Side-chain recognition between a minibinder and a RelE/ParE family toxin

The target is a type II toxin-antitoxin system RelE/ParE family toxin from an unclassified Salinisphaera.

Target sequence: MIYNVYLRRAAERDVVEAQQWYEQQQAGLAAEFNAEFNALMDRLAEAPFLYPQKYRGVRRAVLRRFPFLIWYQVQESRITILACTHGKANPIKLPSRLR

Starting binder sequence: MKAIEEAYREAMADLEEILESGSSNESVRHDVKFEASLLKLRARQLYRELRENPGSPDGRRIARRLRELLNSEEVKELLREFRRLKREYEEEED

The two are predicted to dock like this:
């Protein structure tokens, strides 16, 4: 019923970079980003198929207040977060990051 | 200044241990890692500001905020949760 959420190293780096960026922009913004990211992870753990597939087996979730896309896969009882990309990121590089 | 510097270095080492743990596996939950990352960023910024304003009224306010952060139950709870998760993961690996 509850899925385990695992972030690949690349996805972890994406999130940490976003935290660093928002901390430098405005006090409290990194905490809000972190809270929304973690809330999304909790929702995915309970409802992993909530968001549609965009590539074979790869689904794309979105954060509400931040322009970030969360790319993930669901395998058995595990969710693997592949990347956390800015909505305007270069789409040409996206397939290599997702694989 | 020396006391808060030592407390800062100790806290940063503890938070870094969380961030380096399980980097290639699932030993530590993502929420624990990201909370540690944010606390580390905040502590580093406060420490930098303190070093720039050591004797002023602002500097004393910054030092108080830094001490509160470093000794907070939030940090202590994070470390306890980390050690619990690490023990559970290592037992499952056996």
């Amino acid at each position: 019923m509850i899925y385990n959420v695992y972030l690949r190293r690349a996805a972890e780096r994406d999130v940490v970079e976003a935290q660093q960026w928002y901390e430098q922009q405005q006090a409290g913004l990194a905490a809000e980003f972190n809270a929304e990211f973690n809330a999304l992870m909790d929702r995915l753990a309970e409802a992993p198929f909530l968001y549609p597939q965009k590539y074979r087996g790869v689904r794309r979730a979105v954060l509400r207040r931040f322009p970030f896309l969360i790319w993930y896969q669901v395998q058995e009882s595990r969710i693997t977060i592949l990347a956390c990309t800015h909505g305007k990121a270069n789409p040409i590089k996206l397939p290599s990051r997702l694989r | 200044m020396k006391a808060i510097e030592e407390a800062y270095r100790e806290a940063m080492a503890d938070l870094e241990e969380i961030l380096e743990s399980g980097s290639s596996n699932e030993s530590v939950r993502h929420d624990v890692k990201f909370e540690a990352s944010l606390l580390k960023l905040r502590a580093r910024q406060l420490y930098r500001e303190l070093r720039e304003n050591p004797g002023s009224p602002d500097g004393r306010r910054i030092a108080r905020r830094l001490r509160e952060l470093l000794n907070s139950e939030e940090v202590k709870e994070l470390l306890r949760e980390f050690r619990r998760l690490k023990r559970e993961y290592e037992e499952e690996e056996d």

Every structure and binding outcome described here is a computational prediction, not a measurement.

1. The binder mutant assessed is D31→R/Y89→L, and its predicted binding is stronger than that of the starting design. The starting binder cannot be placed reliably on the target. In the mutant, R31 on helix 2 lies against target N38 and forms a salt bridge with target D42, a carboxylate that an aspartate would tend to repel. Binder L89, on helix 4, makes no lasting contact, so the charge reversal is the likelier cause, though it is not isolated. This mutant becomes the baseline.

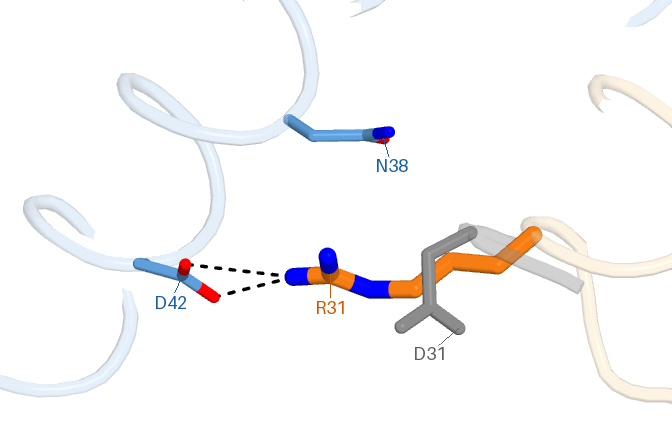
D31→R beside target N38 and D42, with the old side chain in gray, the new one in orange and target residues in blue. The close-ups each come from a single predicted structure, whose polar contacts are dashed; the description keeps to bonds found in a majority of the models.

2. K33→V/E93→P, applied to the baseline, yields a binder predicted to be tighter. Binder K33 forms a salt bridge with target E12, whereas valine only rests against it. Meanwhile, binder loop residue S23 gains backbone and side-chain hydrogen bonds to E12, which may more than repay the lost ion pair. Binder position 93 has no steady partner in either form. Both edits are kept.

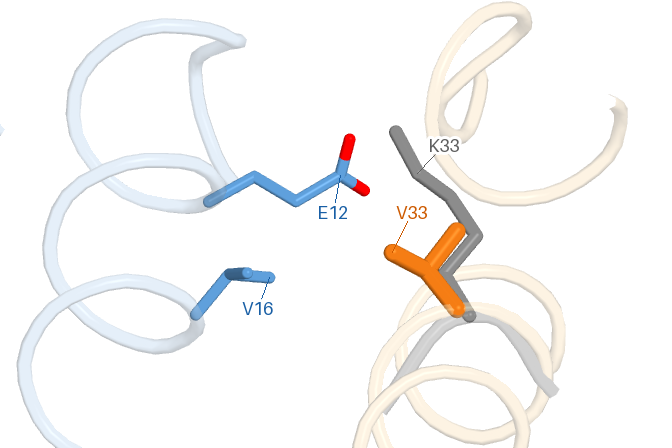
K33→V with target E12 and V16.

3. H30→L/F34→W merits a look because it is predicted to impair binding severely. In the baseline, binder H30 touches target L7, and binder F34 sits among target L7, E12, V15, V16 and F37. The mutant has no dependable bound arrangement. Tryptophan may be too large for this mostly nonpolar patch, but the loss of histidine could also matter. The baseline stands.

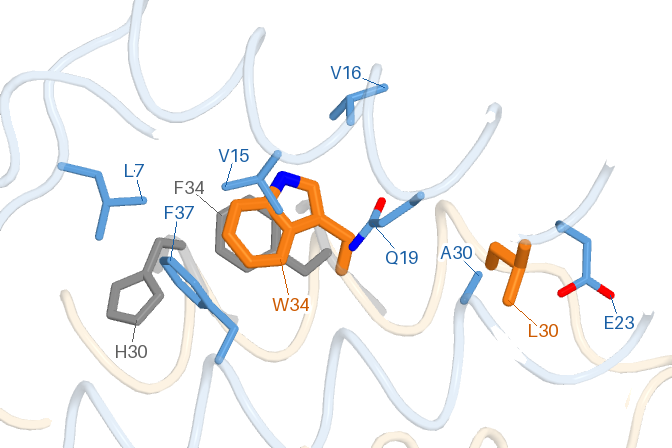
H30→L/F34→W with target residues including L7, V15, V16 and F37.

4. Introducing R31→Y/E35→F greatly decreases the binder's computed affinity. The edits remove the side chains that supply a salt bridge to target D42 and a hydrogen bond to target N34, and the complex can no longer be modelled with confidence. Aromatic rings are plausibly poor substitutes along this polar stretch. Neither edit is kept.

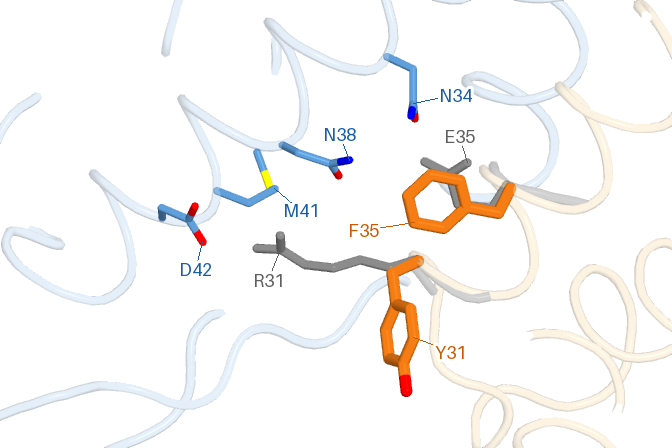
R31→Y/E35→F, laid onto the baseline's pose, with target N34, N38, M41 and D42.

5. Next is Q45→R/D58→T, which is expected to bind more tightly than the baseline. Binder Q45 has no regular partner, but arginine forms a salt bridge with target E23, hydrogen-bonds to its backbone and leans on target A27. The long cationic side chain seems to add an anchor farther along helix 2, although binder S27 loses touch with target V5. Binder position 58, on helix 3, stays out of the interface. Both edits enter the baseline.

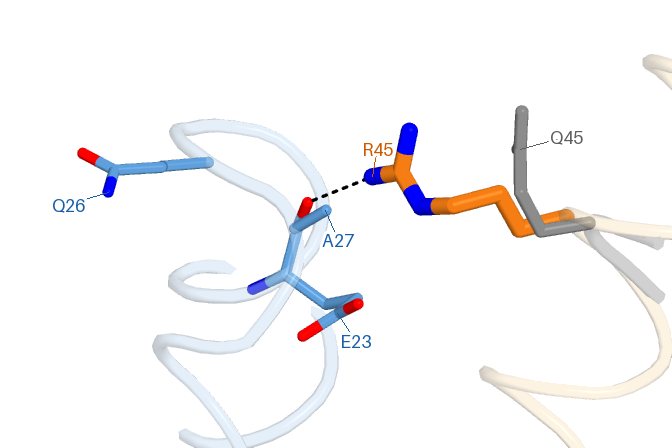
Q45→R with target E23, Q26 and A27.

6. For the G22→H/R31→A mutant, modelled binding is weaker than that of the baseline. Alanine gives up the arginine's contacts with target N38 and D42, while histidine in the binder's loop only grazes target R9. Binder E26 gains contact with target Y6, but binder E35 loses its hydrogen bond to target N34. The missing salt bridge is a reasonable explanation, though replacing glycine may also cost something. The edits are dropped.

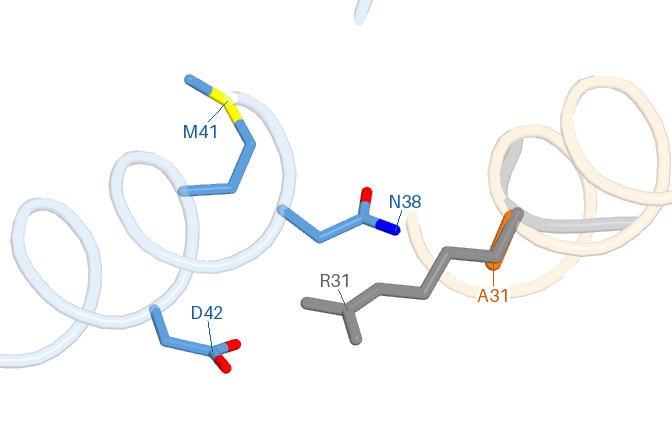
R31→A with target N38, M41 and D42.

7. Applying F34→V/L41→V gives a far looser binder in the prediction. Binder V41 still meets target Q19, Q20 and E23. Of the phenylalanine's partners, however, binder V34 retains only target V15, suggesting that valine is too short to fill the patch. Binder V33 also leaves target E12, and binder R45 loses its salt bridge. New hydrogen bonds to target Q19 and N38 apparently do not compensate, and the baseline is unchanged.

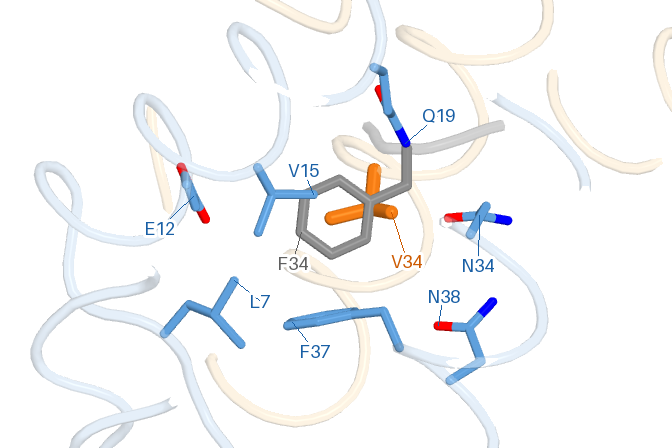
F34→V with target residues including L7, V15, Q19 and F37.

8. E35→F/S37→N deserves attention because it leaves predicted binding about where it is. Binder N37 does what serine does, touching target V16 and hydrogen-bonding to target Q19. Binder F35 forfeits the hydrogen bond to target N34, while binder R45 settles against target E23. The lost bond thus looks dispensable, which points to R31→Y as the more damaging edit in mutant 4. Neither edit is carried forward.

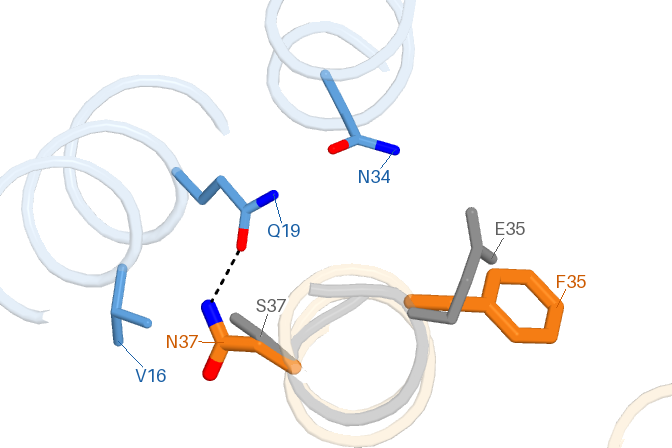
E35→F/S37→N with target V16, Q19 and N34.

9. Introducing F34→T/L41→Q sharply lowers the expected affinity. No reliable complex emerges, so only the old contacts can guide interpretation. Threonine offers little nonpolar surface to the patch around target V15 and F37, and glutamine puts a polar group where binder L41 lies along target Q19, Q20 and E23. Either could weaken the hold of helix 2, and both are discarded.

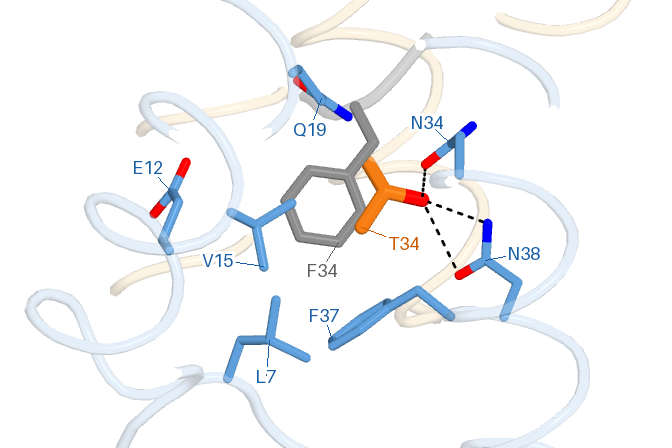
F34→T with target residues including L7, E12, V15 and F37.

10. Consider F34→Y/R45→E, predicted to be much looser than the baseline. Its placement on the target is uncertain. Tyrosine adds a hydroxyl to a ring in largely nonpolar surroundings, and glutamate sets a negative charge where arginine pairs with target E23. Both are plausible liabilities, and this mutant cannot separate them. The baseline is retained.

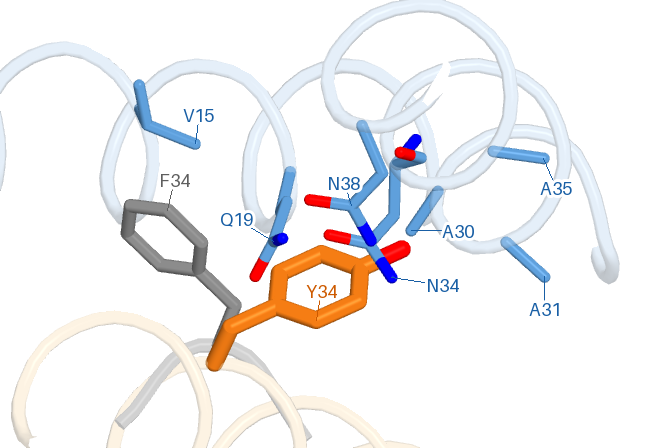
F34→Y, laid onto the baseline's pose, with target residues including V15, Q19, N34 and N38.

11. The mutant assessed here is F34→L/L85→F/E92→G, and its computed binding is stronger than the baseline's. Binder L34 has fewer neighbours than phenylalanine but keeps target V15 and F37, and its backbone hydrogen-bonds to target Q19. Binder E26 and H30 gain contacts with target Y6 and V5, respectively, while binder E35 and L38 lose theirs with target N34 and Q19. Leucine may let the binder sit better against the target's strand. Binder positions 85 and 92 make no consistent contact, though indirect effects remain possible. All three edits are kept.

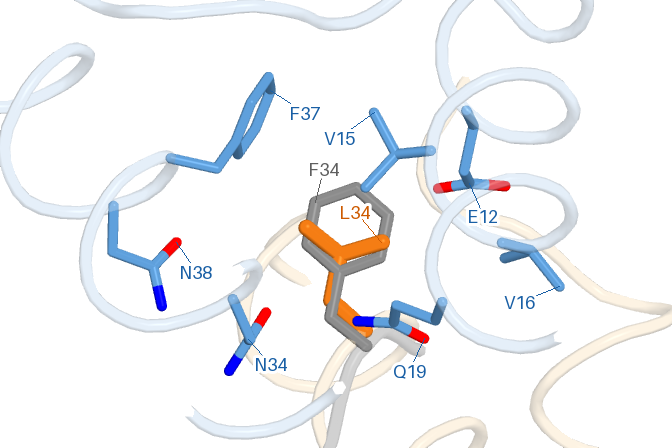
F34→L with target residues including V15, Q19 and F37.

12. E20→Q/H30→S, applied to the new baseline, yields a binder modelled as looser. Binder position 20 loses its backbone hydrogen bond to target R9, and the small S30 touches target L7 but no longer V5. Binder S27 takes up the contact with V5, yet binder E26 leaves target Y6 and R78, and the side chain of binder S23 releases target E12. The loop's grip appears weakened overall, through either edit or both. Neither is kept.

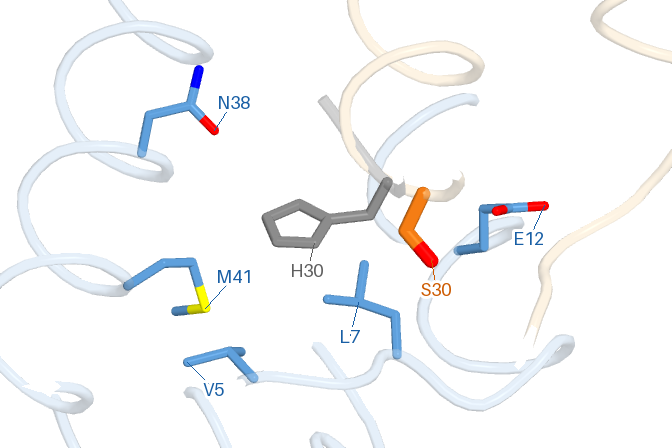
H30→S with target residues including V5, L7 and M41.

13. S23→R/L38→A is worth examining because it impairs predicted binding. Binder R23 exchanges serine's hydrogen bonds to target E12 for a backbone bond to target R9, and does not pair with E12 despite its charge. Binder A38 reaches target A30 but, unlike leucine, not A31. The salt bridges to target R78 and E23 also disappear, suggesting a poorer fit along the whole interface. The baseline stands.

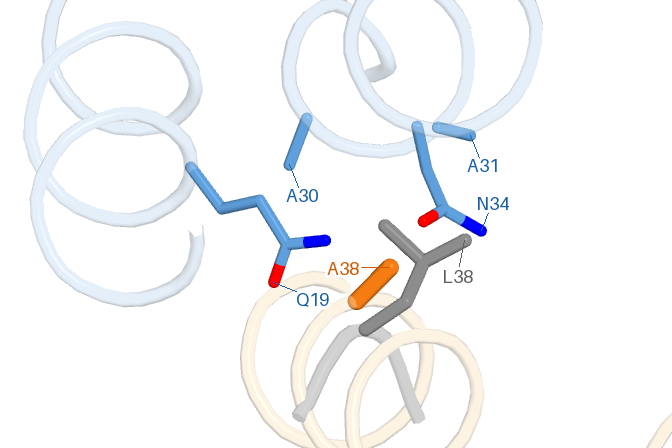
L38→A with target Q19, A30, A31 and N34.

14. Introducing G22→A/L34→Y causes a large fall in computed affinity. Binder Y34 touches more of the target than leucine does, adding L7, N34 and N38 and hydrogen-bonding to the last. However, binder S23 trades its bonds to target E12 for a backbone bond to target R9, and binder H30 loses target V5. Binder A22 merely brushes R9. The larger ring may shift the helix, or alanine may restrict a loop that needs glycine's flexibility. Both edits are dropped.

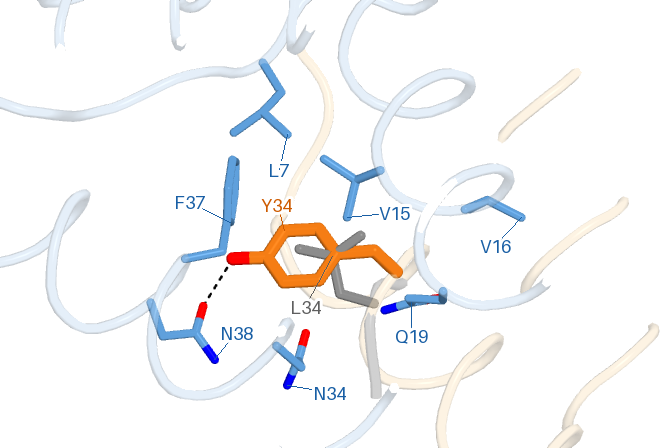
L34→Y with target residues including L7, V15, F37 and N38.

15. Consider H30→Y/Y47→M, expected to be tighter than the baseline. Binder Y30 keeps histidine's contacts with target V5 and L7 and extends to target M41, so the larger ring plausibly covers this hydrophobic surface better. Binder L38 also regains contact with target Q19. Binder position 47 has no persistent partner before or after, although its contribution is not tested separately. Both edits join the baseline.

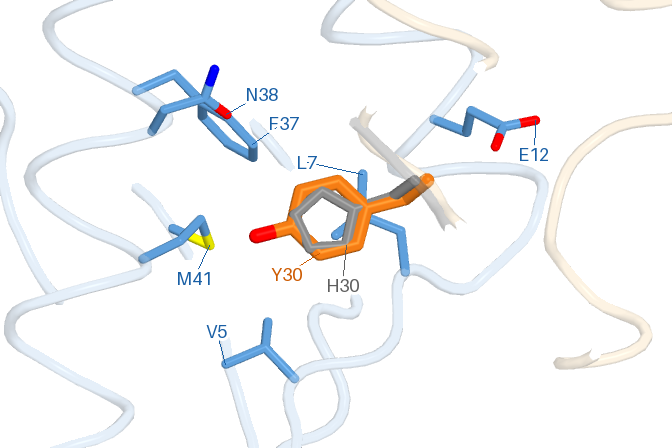
H30→Y with target residues including V5, L7 and M41.

16. For the G22→F/R31→N mutant, predicted binding is far weaker than that of the baseline. Short, neutral asparagine engages neither target N38 nor D42. The binder's loop region changes partners: F22 and N25 make backbone hydrogen bonds with target R9, S27 makes one with target L7, and V28 meets target Y6. In exchange, binder L19 and S23 lose their bonds to target R9 and E12, respectively. The new contacts seem a poor replacement for those bonds and the salt bridge, and the edits are not kept.

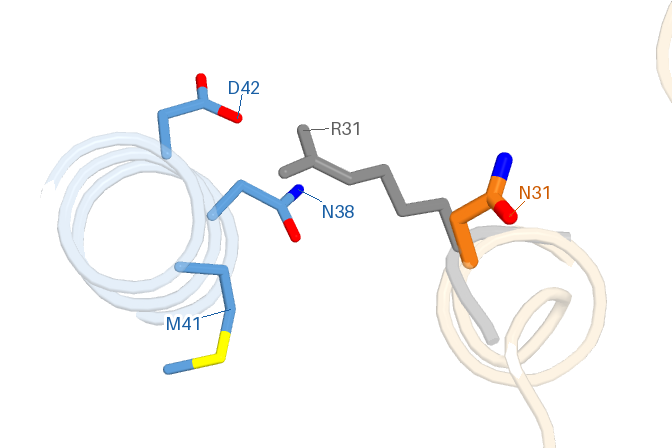
R31→N with target N38, M41 and D42.

The best design overall is mutant 15, which carries H30→Y/D31→R/K33→V/F34→L/Q45→R/Y47→M/D58→T/L85→F/Y89→L/E92→G/E93→P. It is predicted to bind far better than the starting design, and its interface is modelled with confidence.

Final binder sequence: MKAIEEAYREAMADLEEILESGSSNESVRYRVVLEASLLKLRARRLMRELRENPGSPTGRRIARRLRELLNSEEVKELLREFRRFKRELEEGPD

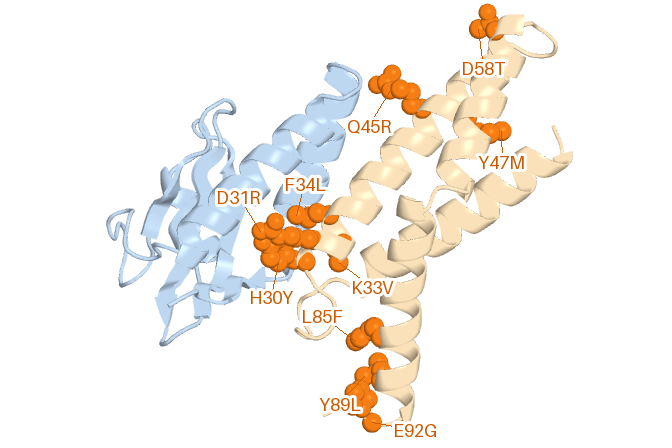
The whole final complex, with the target in pale blue, the binder in pale orange and side chains that differ from the start as orange spheres.

The predictions favor a binder whose helix 2 presents a largely nonpolar face flanked by positive charges. On that face, binder Y30 covers target V5, L7 and M41, and binder L34 meets target V15 and F37. Binder L38 lies against target Q19, A30, A31 and N34, and binder L41 against target Q19, Q20 and E23. Binder R31 and R45 pair with target D42 and E23. Valine suits binder position 33, and either serine or asparagine at 37 supplies a hydrogen bond to target Q19. Ahead of the helix, the binder's L19 backbone, S23 and E26 hold target R9, E12 and R78, respectively.

Because the edits come in groups, the cautions are inferences. Binder position 34 appears especially selective: leucine and phenylalanine are accommodated, whereas every mutant with valine, threonine, tyrosine or tryptophan there fares far worse. The predictions also disfavor mutants that replace either arginine, shrink the side chain at binder position 30 or 38, or replace binder G22 or L41. Added contacts are not favored when they come at the expense of the bonds between binder S23 and target E12.